# Mutating an antibody Fv against a bacterial monooxygenase

The target was an antibiotic biosynthesis monooxygenase from Solirubrobacterales, or possibly one domain of it: MHELEIIALFTPAEHRAQDVEDVLKAAVTPSRAEPGNVAYAVRRLAGTPTRYAVLERWADDEAFAAHGQTPHIRRLLDRADELLTGPPELLHFAAGEVA

The starting binder was an antibody Fv: VH: QVQLPESGPRLVKPSETLSLTCSVSGELLDLLIFLLTWIRQHPGKGLEWIGNIFESGGARYSPSLKTRLTISIDTSKNQFYLRLNSATAADTAVYYCARDTPSDALLLLPTFYMDVWGQGTTVTVSS VL: DIVMTQSPLSLPVTPGEPASISCRSSQSLRVIFNFNSLDWYLQKPGQSPQLLIYLASERASGVPDRFSGSGSGTYFTLKISRVEAEDVGVYYCMQSLELPYTFGQGTKVEIK

In silico complex, binder last:
Amino acid sequence: MHELEIIALFTPAEHRAQDVEDVLKAAVTPSRAEPGNVAYAVRRLAGTPTRYAVLERWADDEAFAAHGQTPHIRRLLDRADELLTGPPELLHFAAGEVA
Amino acid sequence: QVQLPESGPRLVKPSETLSLTCSVSGELLDLLIFLLTWIRQHPGKGLEWIGNIFESGGARYSPSLKTRLTISIDTSKNQFYLRLNSATAADTAVYYCARDTPSDALLLLPTFYMDVWGQGTTVTVSS
Amino acid sequence: DIVMTQSPLSLPVTPGEPASISCRSSQSLRVIFNFNSLDWYLQKPGQSPQLLIYLASERASGVPDRFSGSGSGTYFTLKISRVEAEDVGVYYCMQSLELPYTFGQGTKVEIK
């Protein structure tokens, strides 16, 4: 059993960056309150086009899977087709540090 | 060749516990989310999902079996277990374990598909 | 529970001809964008099920391109462009959107 470290990348549709930022921010407090959340933060990537990263750490696979079923994530997903150019891209890490 | 061998007694008496083991090779466990799923198939019938379990030990059960079913894991042995209490003839079936693989394309709500299946083991519940 | 209904339940085929199997769900299987949580499995005689298609239209590794999946929402189709003798068996659709996961009744494909 191991913690999951995840970066989720969100690419806003044209002219929708602020709406994406608002929706991602609304999910922060309830996500941090979930059982098994270790860390949850939203960052804006430098450069253009504007993109957002959600930096996440979860105690285990069950906690991360449950996160996707929460009302606050469901509300975000209900708007995904409107606000994003495609599904969020997930980056996840193998166990252990390289350095 | 990736395998999920199922094992356990092939004949179970009514009212006794049906117990099965699924052994998982270590290479199958190298996933962001690992989910092991139990499926059964009654004689001459279709497929029925009966439950699954995360590598972390969280289990979920079919509502029709929930009161009799326990799914568990021993991570030191890479073995997953199915126990179905109070067996009846209606539990006679081929039992499969399968690896549920998360889709990388749906990050916030990973969907799963069963990409590796065991060979199945026939369990008969009879006097 | 999401009810999955397949049609036809029995499909006799001649090798070289196309085949089509439909699957309907009692509620939408759409996740986001064009992704639907609908999979197709084939159980050849005497074998375990094997994955053919996931996310409605993605072919699993090693599956020949004569197999294709399509559909969205509540209606899905598996097509075999040119049936081969090795394609006989029972085809199942399954939804994995909500627990409990549920299968269609199966479509038995056999050489006539």
């Amino acid at each position: 059993m191991h913690e999951l470290e995840i970066i989720a990348l969100f690419t806003p549709a044209e002219h929708r960056a602020q709406d994406v930022e608002d929706v991602l921010k609304a999910a922060v407090t309830p996500s941090r309150a979930e059982p098994g959340n270790v860390a949850y933060a939203v960052r804006r990537l430098a450069g253009t086009p504007t993109r957002y990263a959600v930096l996440e750490r979860w105690a285990d696979d069950e906690a991360f899977a449950a996160h996707g079923q929460t009302p606050h994530i469901r509300r975000l997903l209900d708007r995904a087709d409107e606000l994003l150019t495609g599904p969020p891209e997930l980056l996840h890490f193998a166990a252990g540090e390289v350095a | 060749q990736v395998q999920l061998p199922e094992s356990g007694p092939r004949l179970v008496k009514p009212s006794e516990t049906l117990s099965l083991t699924c052994s998982v090779s270590g290479e199958l466990l190298d996933l962001l989310i690992f989910l092991l799923t139990w499926i059964r198939q009654h004689p001459g019938k279709g497929l029925e999902w009966i439950g699954n379990i995360f590598e972390s030990g969280g289990a979920r059960y079919s509502p029709s079996l929930k009161t009799r079913l326990t799914i568990s894991i021993d991570t030191s042995k890479n073995q997953f277990y199915l126990r179905l209490n109070s067996a009846t003839a209606a539990d006679t079936a081929v039992y499969y374990c399968a690896r549920d693989t998360p889709s990388d394309a749906l990050l916030l709500l990973p969907t799963f598909y069963m990409d590796v299946w065991g060979q199945g083991t026939t369990v008969t519940v009879s006097s | 529970d999401i009810v999955m209904t397949q049609s036809p339940l029995s499909l006799p085929v001649t090798p070289g001809e196309p085949a089509s199997i439909s699957c309907r769900s009692s509620q939408s299987l759409r996740v986001i964008f064009n992704f639907n949580s609908l999979d197709w499995y084939l159980q050849k005689p005497g074998q375990s099920p094997q994955l053919l298609i996931y996310l409605a239209s993605e072919r699993a590794s090693g599956v020949p391109d004569r197999f294709s999946g399509s559909g969205s929402g509540t209606y899905f189709t598996l097509k075999i462009s040119r049936v081969e003798a090795e394609d006989v068996g029972v085809y199942y659709c399954m939804q994995s959107l909500e627990l409990p996961y549920t299968f269609g009744q199966g479509t038995k494909v056999e050489i006539k």

The prefixes H: and L: mark the antibody's heavy and light chains, and unprefixed residues belong to the target. Numbering is sequential along each chain. All structures and binding outcomes were computed, and none was measured.

At the start, CDR-H1 and CDR-H2 met the strand residues Leu4 and His92 and an acidic stretch from Asp60 to Glu62. CDR-H3 lay against Phe10, Leu77, Pro88 and Leu90, while CDR-L1 covered Asp81 and the loop from Leu84 to Pro87. Each mutant was made from and compared with the reference, the best design up to that point.

## H:phenylalanine 54 to leucine, H:leucine 107 to alanine, L:isoleucine 32 to leucine, L:phenylalanine 33 to tyrosine

H:Phe54 lay against Asp61, Glu62 and Ala65, H:Leu107 against Leu90, and L:Ile32 against Leu77 and Pro87. L:Phe33 covered Ala80, Asp81 and Leu84 through Pro87. Predicted binding deteriorated sharply after these mutations. The mutant could not be placed reliably on the target, so its contacts offered no explanation.

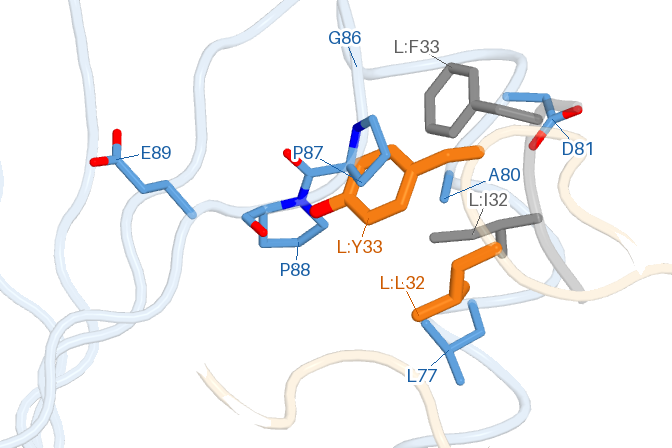
L:isoleucine 32 to leucine and L:phenylalanine 33 to tyrosine, overlaid on the reference pose near Leu77, Asp81 and Pro87, with old side chains gray, new ones orange and target residues blue. Throughout, dashed lines are the polar contacts of just the one model drawn; only those that persist from model to model count as bonds in the text.

## H:leucine 32 to valine, H:leucine 108 to methionine, H:leucine 109 to isoleucine, L:isoleucine 32 to valine

H:Leu32 touched Leu4 and His92, H:Leu108 Phe10 and Pro88, H:Leu109 Gly68 and Leu77, and L:Ile32 Leu77 and Pro87. According to the prediction, this mutant bound about as well as the reference, which was retained. Both valines made less contact, H:Met108 traded Pro88 for Leu77, H:Ile109 kept the same partners, and H:Pro110 reached Phe64. Gains and losses may have balanced among these hydrophobic exchanges.

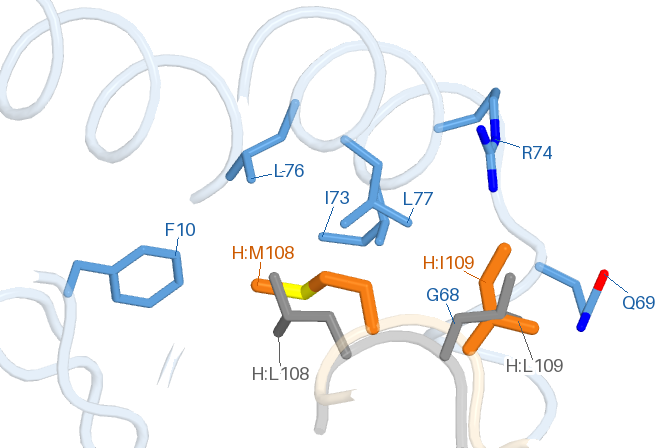
H:leucine 108 to methionine and H:leucine 109 to isoleucine, near Phe10, Gly68 and Leu77.

## H:leucine 32 to threonine, H:leucine 109 to glutamate, L:arginine 30 to glutamate

H:Leu32 rested on Leu4 and His92, H:Leu109 on Gly68 and Leu77, and L:Arg30 formed a salt bridge with Asp81. Per the model, the mutations probably lowered affinity greatly. No dependable pose emerged. A carboxylate facing Asp81 and polar groups at hydrophobic contacts were both plausible causes.

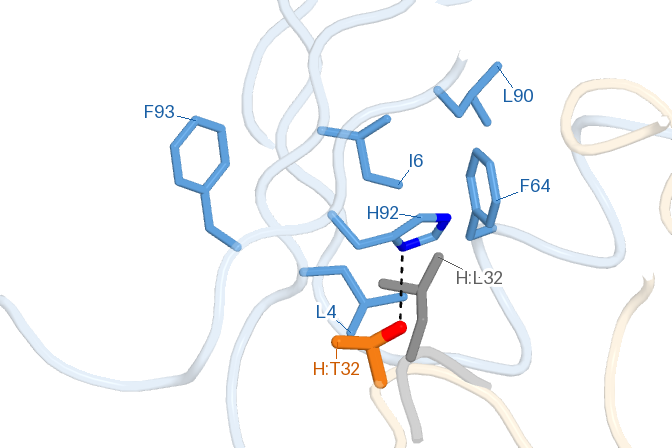
H:leucine 32 to threonine, near Leu4 and His92.

## H:glutamate 55 to arginine, H:leucine 109 to alanine, L:arginine 30 to lysine, L:serine 96 to glycine

H:Glu55 made a backbone hydrogen bond to Asp61, with their negative charges close together. H:Leu109 touched Gly68 and Leu77, L:Arg30 paired with Asp81, and L:Ser96 had no lasting contact. Predicted binding improved, and this mutant became the reference.

L:Lys30 preserved the salt bridge, H:Arg55 and H:Ala109 only grazed the old partners, and L:Gly96 stayed clear. New hydrogen bonds joined H:Phe34 to Asp61 and H:Ser56 to Glu62. Relief of charge repulsion may have helped, although no mutation was tested alone.

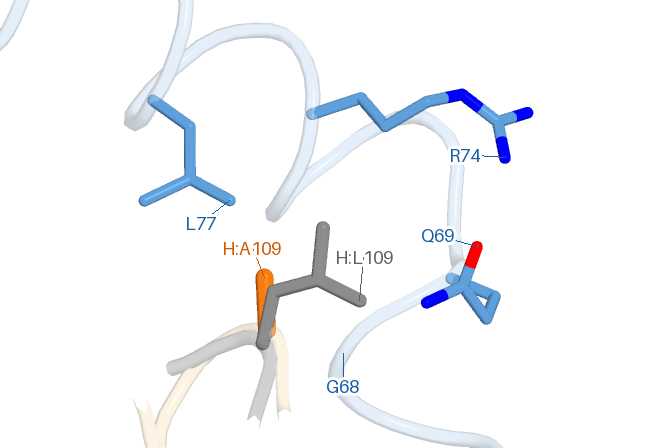
H:leucine 109 to alanine, near Gly68 and Leu77.

## H:alanine 105 to glutamine, H:proline 110 to glycine, L:valine 31 to isoleucine

H:Ala105 brushed Pro87, and the other two residues had no persistent contact. According to the prediction, this mutant bound better than the reference, and it took over that role.

The new residues touched little: H:Gln105 skimmed Pro87 and Pro88, H:Gly110 skimmed Gln69, and L:Ile31 remained apart. However, H:Leu106 now met Pro87, H:Leu108 met Phe64, and H:Ala109 made a backbone hydrogen bond to Gln69. Exchanging rigid proline for flexible glycine perhaps let CDR-H3 settle more closely, though the three effects could not be separated.

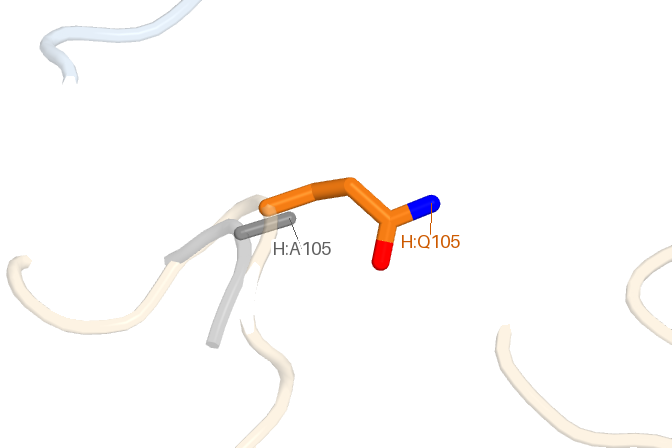
H:alanine 105 to glutamine, with no target residue near enough to be drawn.

## H:phenylalanine 34 to threonine, H:leucine 106 to tyrosine, L:phenylalanine 35 to arginine

H:Phe34 lightly touched Asp61, while H:Leu106 and L:Phe35 both leaned on Pro87. Per the model, the mutations probably lowered affinity, and they were dropped.

H:Thr34 remained marginal, H:Tyr106 met Phe64 instead of Pro87, and L:Arg35 only grazed Pro87. H:Ile33 gained Ala65, but H:Leu107 lost Leu90 and H:Leu108 lost Phe64 and Ile73. Uncovering the proline ring and disturbing CDR-H3 probably both contributed.

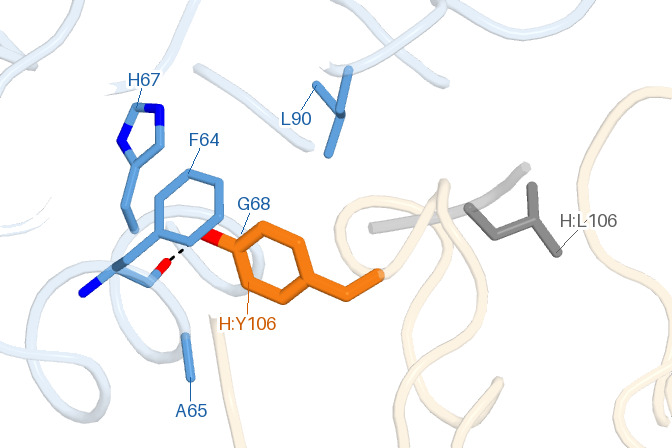
H:leucine 106 to tyrosine near Phe64 and Ala65, with the reference overlaid on the new pose.

## H:phenylalanine 54 to proline, H:arginine 55 to alanine, H:serine 56 to arginine, H:leucine 108 to methionine

H:Phe54 covered Asp61, Glu62 and Ala65. H:Arg55 and H:Ser56 hydrogen-bonded to Asp61, the serine also touching Asp60, and H:Leu108 met Phe64, Ile73 and Leu90. Predicted binding deteriorated severely, and no trustworthy pose was found. The methionine had appeared earlier in a tolerated mutant, which cast suspicion on the CDR-H2 changes.

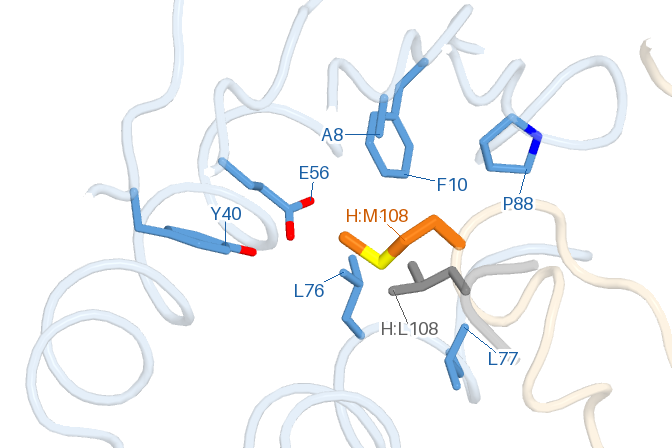
H:leucine 108 to methionine, near Phe10, Leu77 and Pro88.

## H:leucine 107 to isoleucine, L:isoleucine 32 to valine, L:phenylalanine 33 to isoleucine, L:phenylalanine 35 to leucine

H:Leu107 touched Leu90, L:Ile32 touched Leu77, Ala80 and Pro87, and L:Phe35 touched Pro87. L:Phe33 spanned Ala80, Asp81 and Leu84 through Pro87. According to the prediction, this mutant bound far worse than the reference.

H:Ile107 added Phe64 and His92, and L:Leu35 kept Pro87. L:Ile33 retained the backbone hydrogen bond to Asp81 but lost Leu84, Thr85 and Pro87, while L:Val32 and H:Leu106 also left Pro87. The smaller side chains apparently covered this loop too thinly.

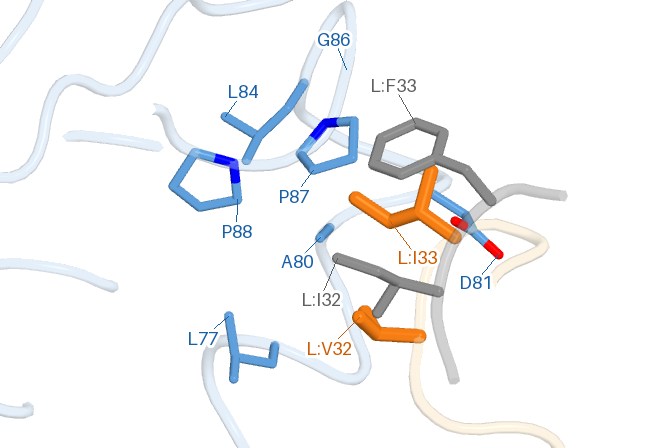
L:phenylalanine 33 to isoleucine and L:isoleucine 32 to valine, near Ala80, Asp81 and Pro87.

## L:isoleucine 32 to leucine

L:Ile32 sat against Leu77, Ala80 and Pro87. Per the model, this mutation probably left affinity much as it was, and the reference stood. Leucine kept only Pro87, while H:Leu107 gained Phe64, perhaps in compensation. This mutation alone was therefore unlikely to explain the first mutant's decline.

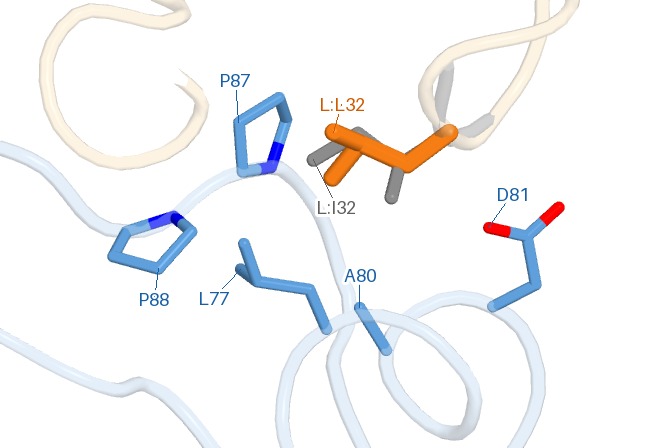
L:isoleucine 32 to leucine, near Leu77, Ala80 and Pro87.

## L:isoleucine 32 to methionine

The isoleucine again started against Leu77, Ala80 and Pro87. Predicted binding improved after this mutation, giving a new reference.

L:Met32 kept those partners and added Pro88, which H:Leu108 now also touched. Its longer, unbranched side chain probably spanned the gap between helix and loop better than isoleucine, leucine or valine could. Here the gain belonged to a single mutation.

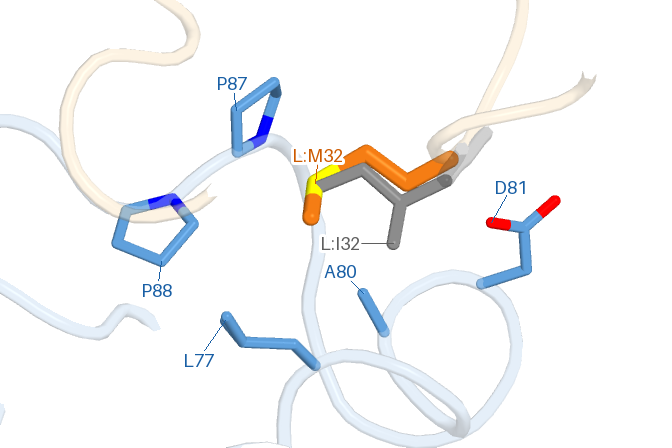
L:isoleucine 32 to methionine, near Leu77, Pro87 and Pro88.

## H:isoleucine 33 to tyrosine, H:phenylalanine 54 to asparagine, L:phenylalanine 33 to threonine, L:phenylalanine 35 to isoleucine

H:Ile33 touched Leu4 and Phe64, and H:Phe54 touched Asp61, Glu62 and Ala65. L:Phe33 lay along Ala80, Asp81 and Leu84 through Pro87, a proline it shared with L:Phe35. According to the prediction, this mutant bound far worse than the reference. Its placement was uncertain, but removing three interface rings plausibly cost too much buried surface.

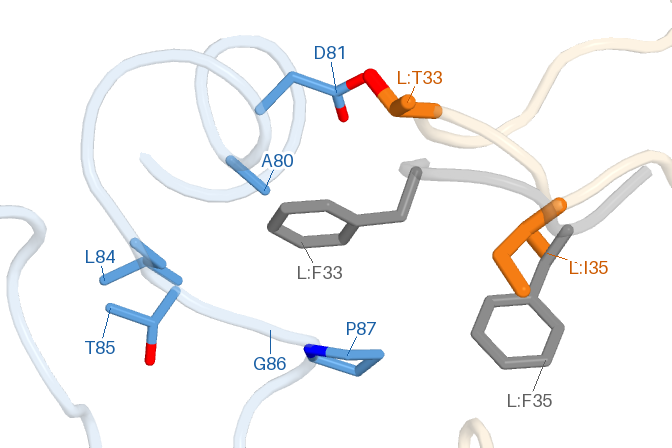
L:phenylalanine 33 to threonine and L:phenylalanine 35 to isoleucine, overlaid on the reference pose near Asp81 and Pro87.

## H:phenylalanine 54 to lysine

The ring of H:Phe54 rested on Asp61, Glu62 and Ala65. Per the model, this mutation probably lowered affinity substantially.

Lysine merely brushed Glu62. H:Arg55 lost its backbone hydrogen bond to Asp61, H:Ser56 left Asp60, and H:Ile33 left Leu4. Although the neighbors were acidic, a positive charge did not replace the ring, whose broad face probably steadied the surrounding contacts. The earlier mutants carrying leucine, proline or asparagine here fitted that reading.

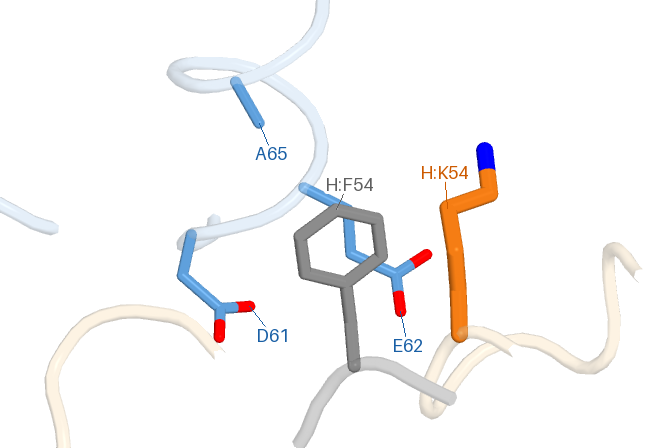
H:phenylalanine 54 to lysine, near Asp61, Glu62 and Ala65.

## H:leucine 32 to threonine, H:serine 56 to asparagine, H:leucine 107 to tyrosine, L:phenylalanine 35 to valine

H:Leu32 met Leu4 and His92, H:Leu107 met Leu90 and His92, and L:Phe35 met Pro87. H:Ser56 touched Asp60 and hydrogen-bonded to Asp61. Predicted binding deteriorated greatly.

The antibody shifted on the target. H:Asn56 bonded to Asp60 and Glu62, H:Thr32 moved to Asp61, H:Tyr107 kept only His92, and L:Val35 disengaged. Further backbone hydrogen bonds formed to Glu62, but H:Ile33 exchanged Leu4 and Phe64 for Ala65, and H:Phe54 left Asp61. The new polar contacts apparently could not repay the lost packing.

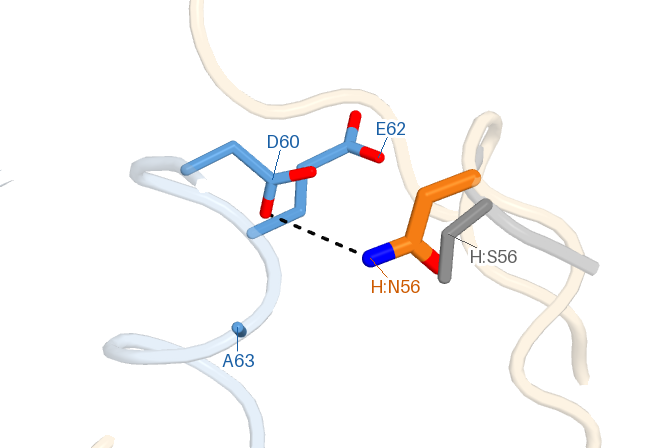
H:serine 56 to asparagine near Asp60 and Glu62, with the reference overlaid on the new pose.

## H:serine 56 to tyrosine, H:leucine 107 to isoleucine, H:leucine 108 to isoleucine, L:phenylalanine 33 to leucine

H:Ser56 hydrogen-bonded to Asp61, and H:Leu107 touched Leu90 and His92. H:Leu108 reached Phe10, Phe64, Leu77, Pro88 and Leu90, while L:Phe33 covered Ala80, Asp81 and Leu84 through Pro87. According to the prediction, this mutant bound much worse than the reference.

H:Tyr56 touched His2 and Asp61 without the hydrogen bonds, although H:Gly58 gained one to Glu62. H:Ile107 traded His92 for Phe64, H:Ile108 kept only Leu90, L:Leu33 lost Leu84 and Thr85, and H:Leu106 left Pro87. Isoleucine branches closer to the backbone than leucine, which may have limited its reach at H:108, but the losses were too widespread to blame one mutation.

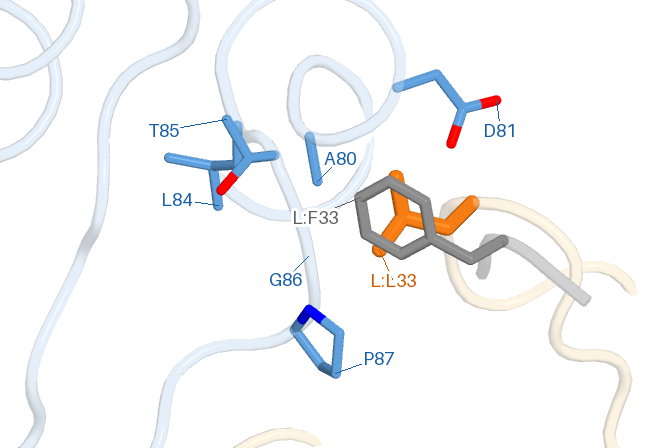
L:phenylalanine 33 to leucine, near Asp81, Leu84 and Pro87.

## H:serine 56 to tryptophan, H:leucine 108 to phenylalanine, H:glycine 110 to arginine, L:phenylalanine 33 to glutamine

H:Ser56 bonded to Asp61, H:Leu108 sat among Phe10, Phe64, Leu77, Pro88 and Leu90, and H:Gly110 skimmed Gln69. L:Phe33 lay over Asp81 and the adjoining loop. Per the model, the mutations probably lowered affinity drastically. No reliable complex resulted, so crowding by the larger residues and loss of the light-chain ring remained only possible explanations.

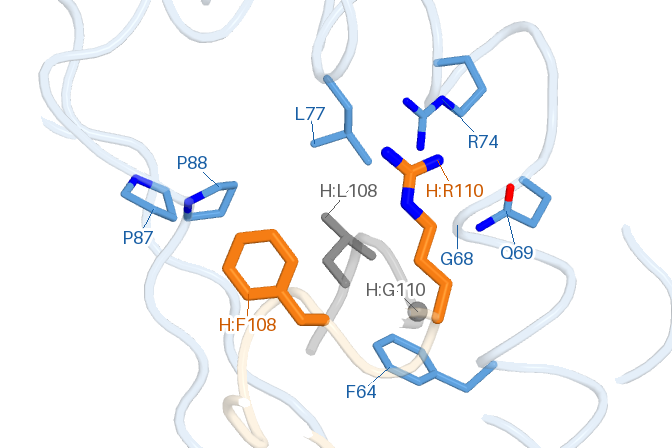
H:leucine 108 to phenylalanine and H:glycine 110 to arginine, overlaid on the reference pose near Phe64, Gln69 and Leu77.

## What the predictions favored

The best design was the reference obtained with L:isoleucine 32 to methionine: VH: QVQLPESGPRLVKPSETLSLTCSVSGELLDLLIFLLTWIRQHPGKGLEWIGNIFRSGGARYSPSLKTRLTISIDTSKNQFYLRLNSATAADTAVYYCARDTPSDQLLLAGTFYMDVWGQGTTVTVSS VL: DIVMTQSPLSLPVTPGEPASISCRSSQSLKIMFNFNSLDWYLQKPGQSPQLLIYLASERASGVPDRFSGSGSGTYFTLKISRVEAEDVGVYYCMQGLELPYTFGQGTKVEIK

It also carried H:Arg55, H:Gln105, H:Ala109, H:Gly110, L:Lys30, L:Ile31 and L:Gly96. Its interface was modelled with confidence, and its predicted binding was far better than that of the starting Fv.

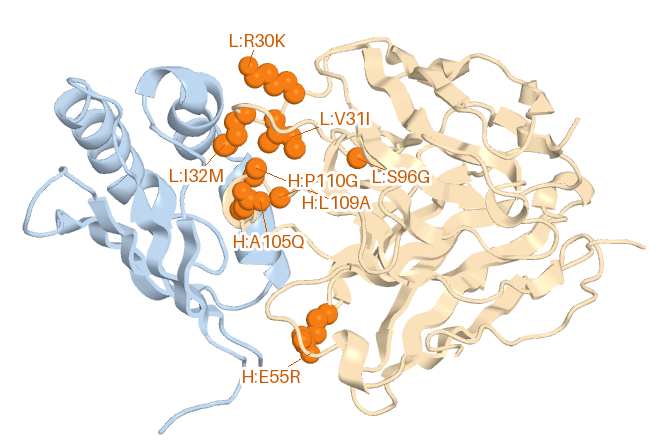
The final complex, with the target pale blue, the binder pale orange and side chains that differ from the start as orange spheres.

At the target's acidic stretch, the predictions favored an aromatic ring at H:54, a small hydrogen-bonding serine at H:56, and arginine rather than glutamate at H:55. Across Leu4, Phe10, Phe64, Leu90 and His92, they favored aliphatic side chains: leucine at H:32, H:107 and H:108 and isoleucine at H:33. Small residues at H:109 and H:110 accompanied a backbone hydrogen bond to Gln69. Around Asp81 and Pro87, they favored a positive charge at L:30, a long flexible methionine at L:32, phenylalanines at L:33 and L:35, and leucine at H:106.

The changes to avoid were replacing the interface phenylalanines, enlarging H:Ser56, and placing negative charge beside Asp61 or Asp81. Only the preferences at H:54 and L:32 rested on single mutations; the rest were inferred from modelled contacts and from mutations made together.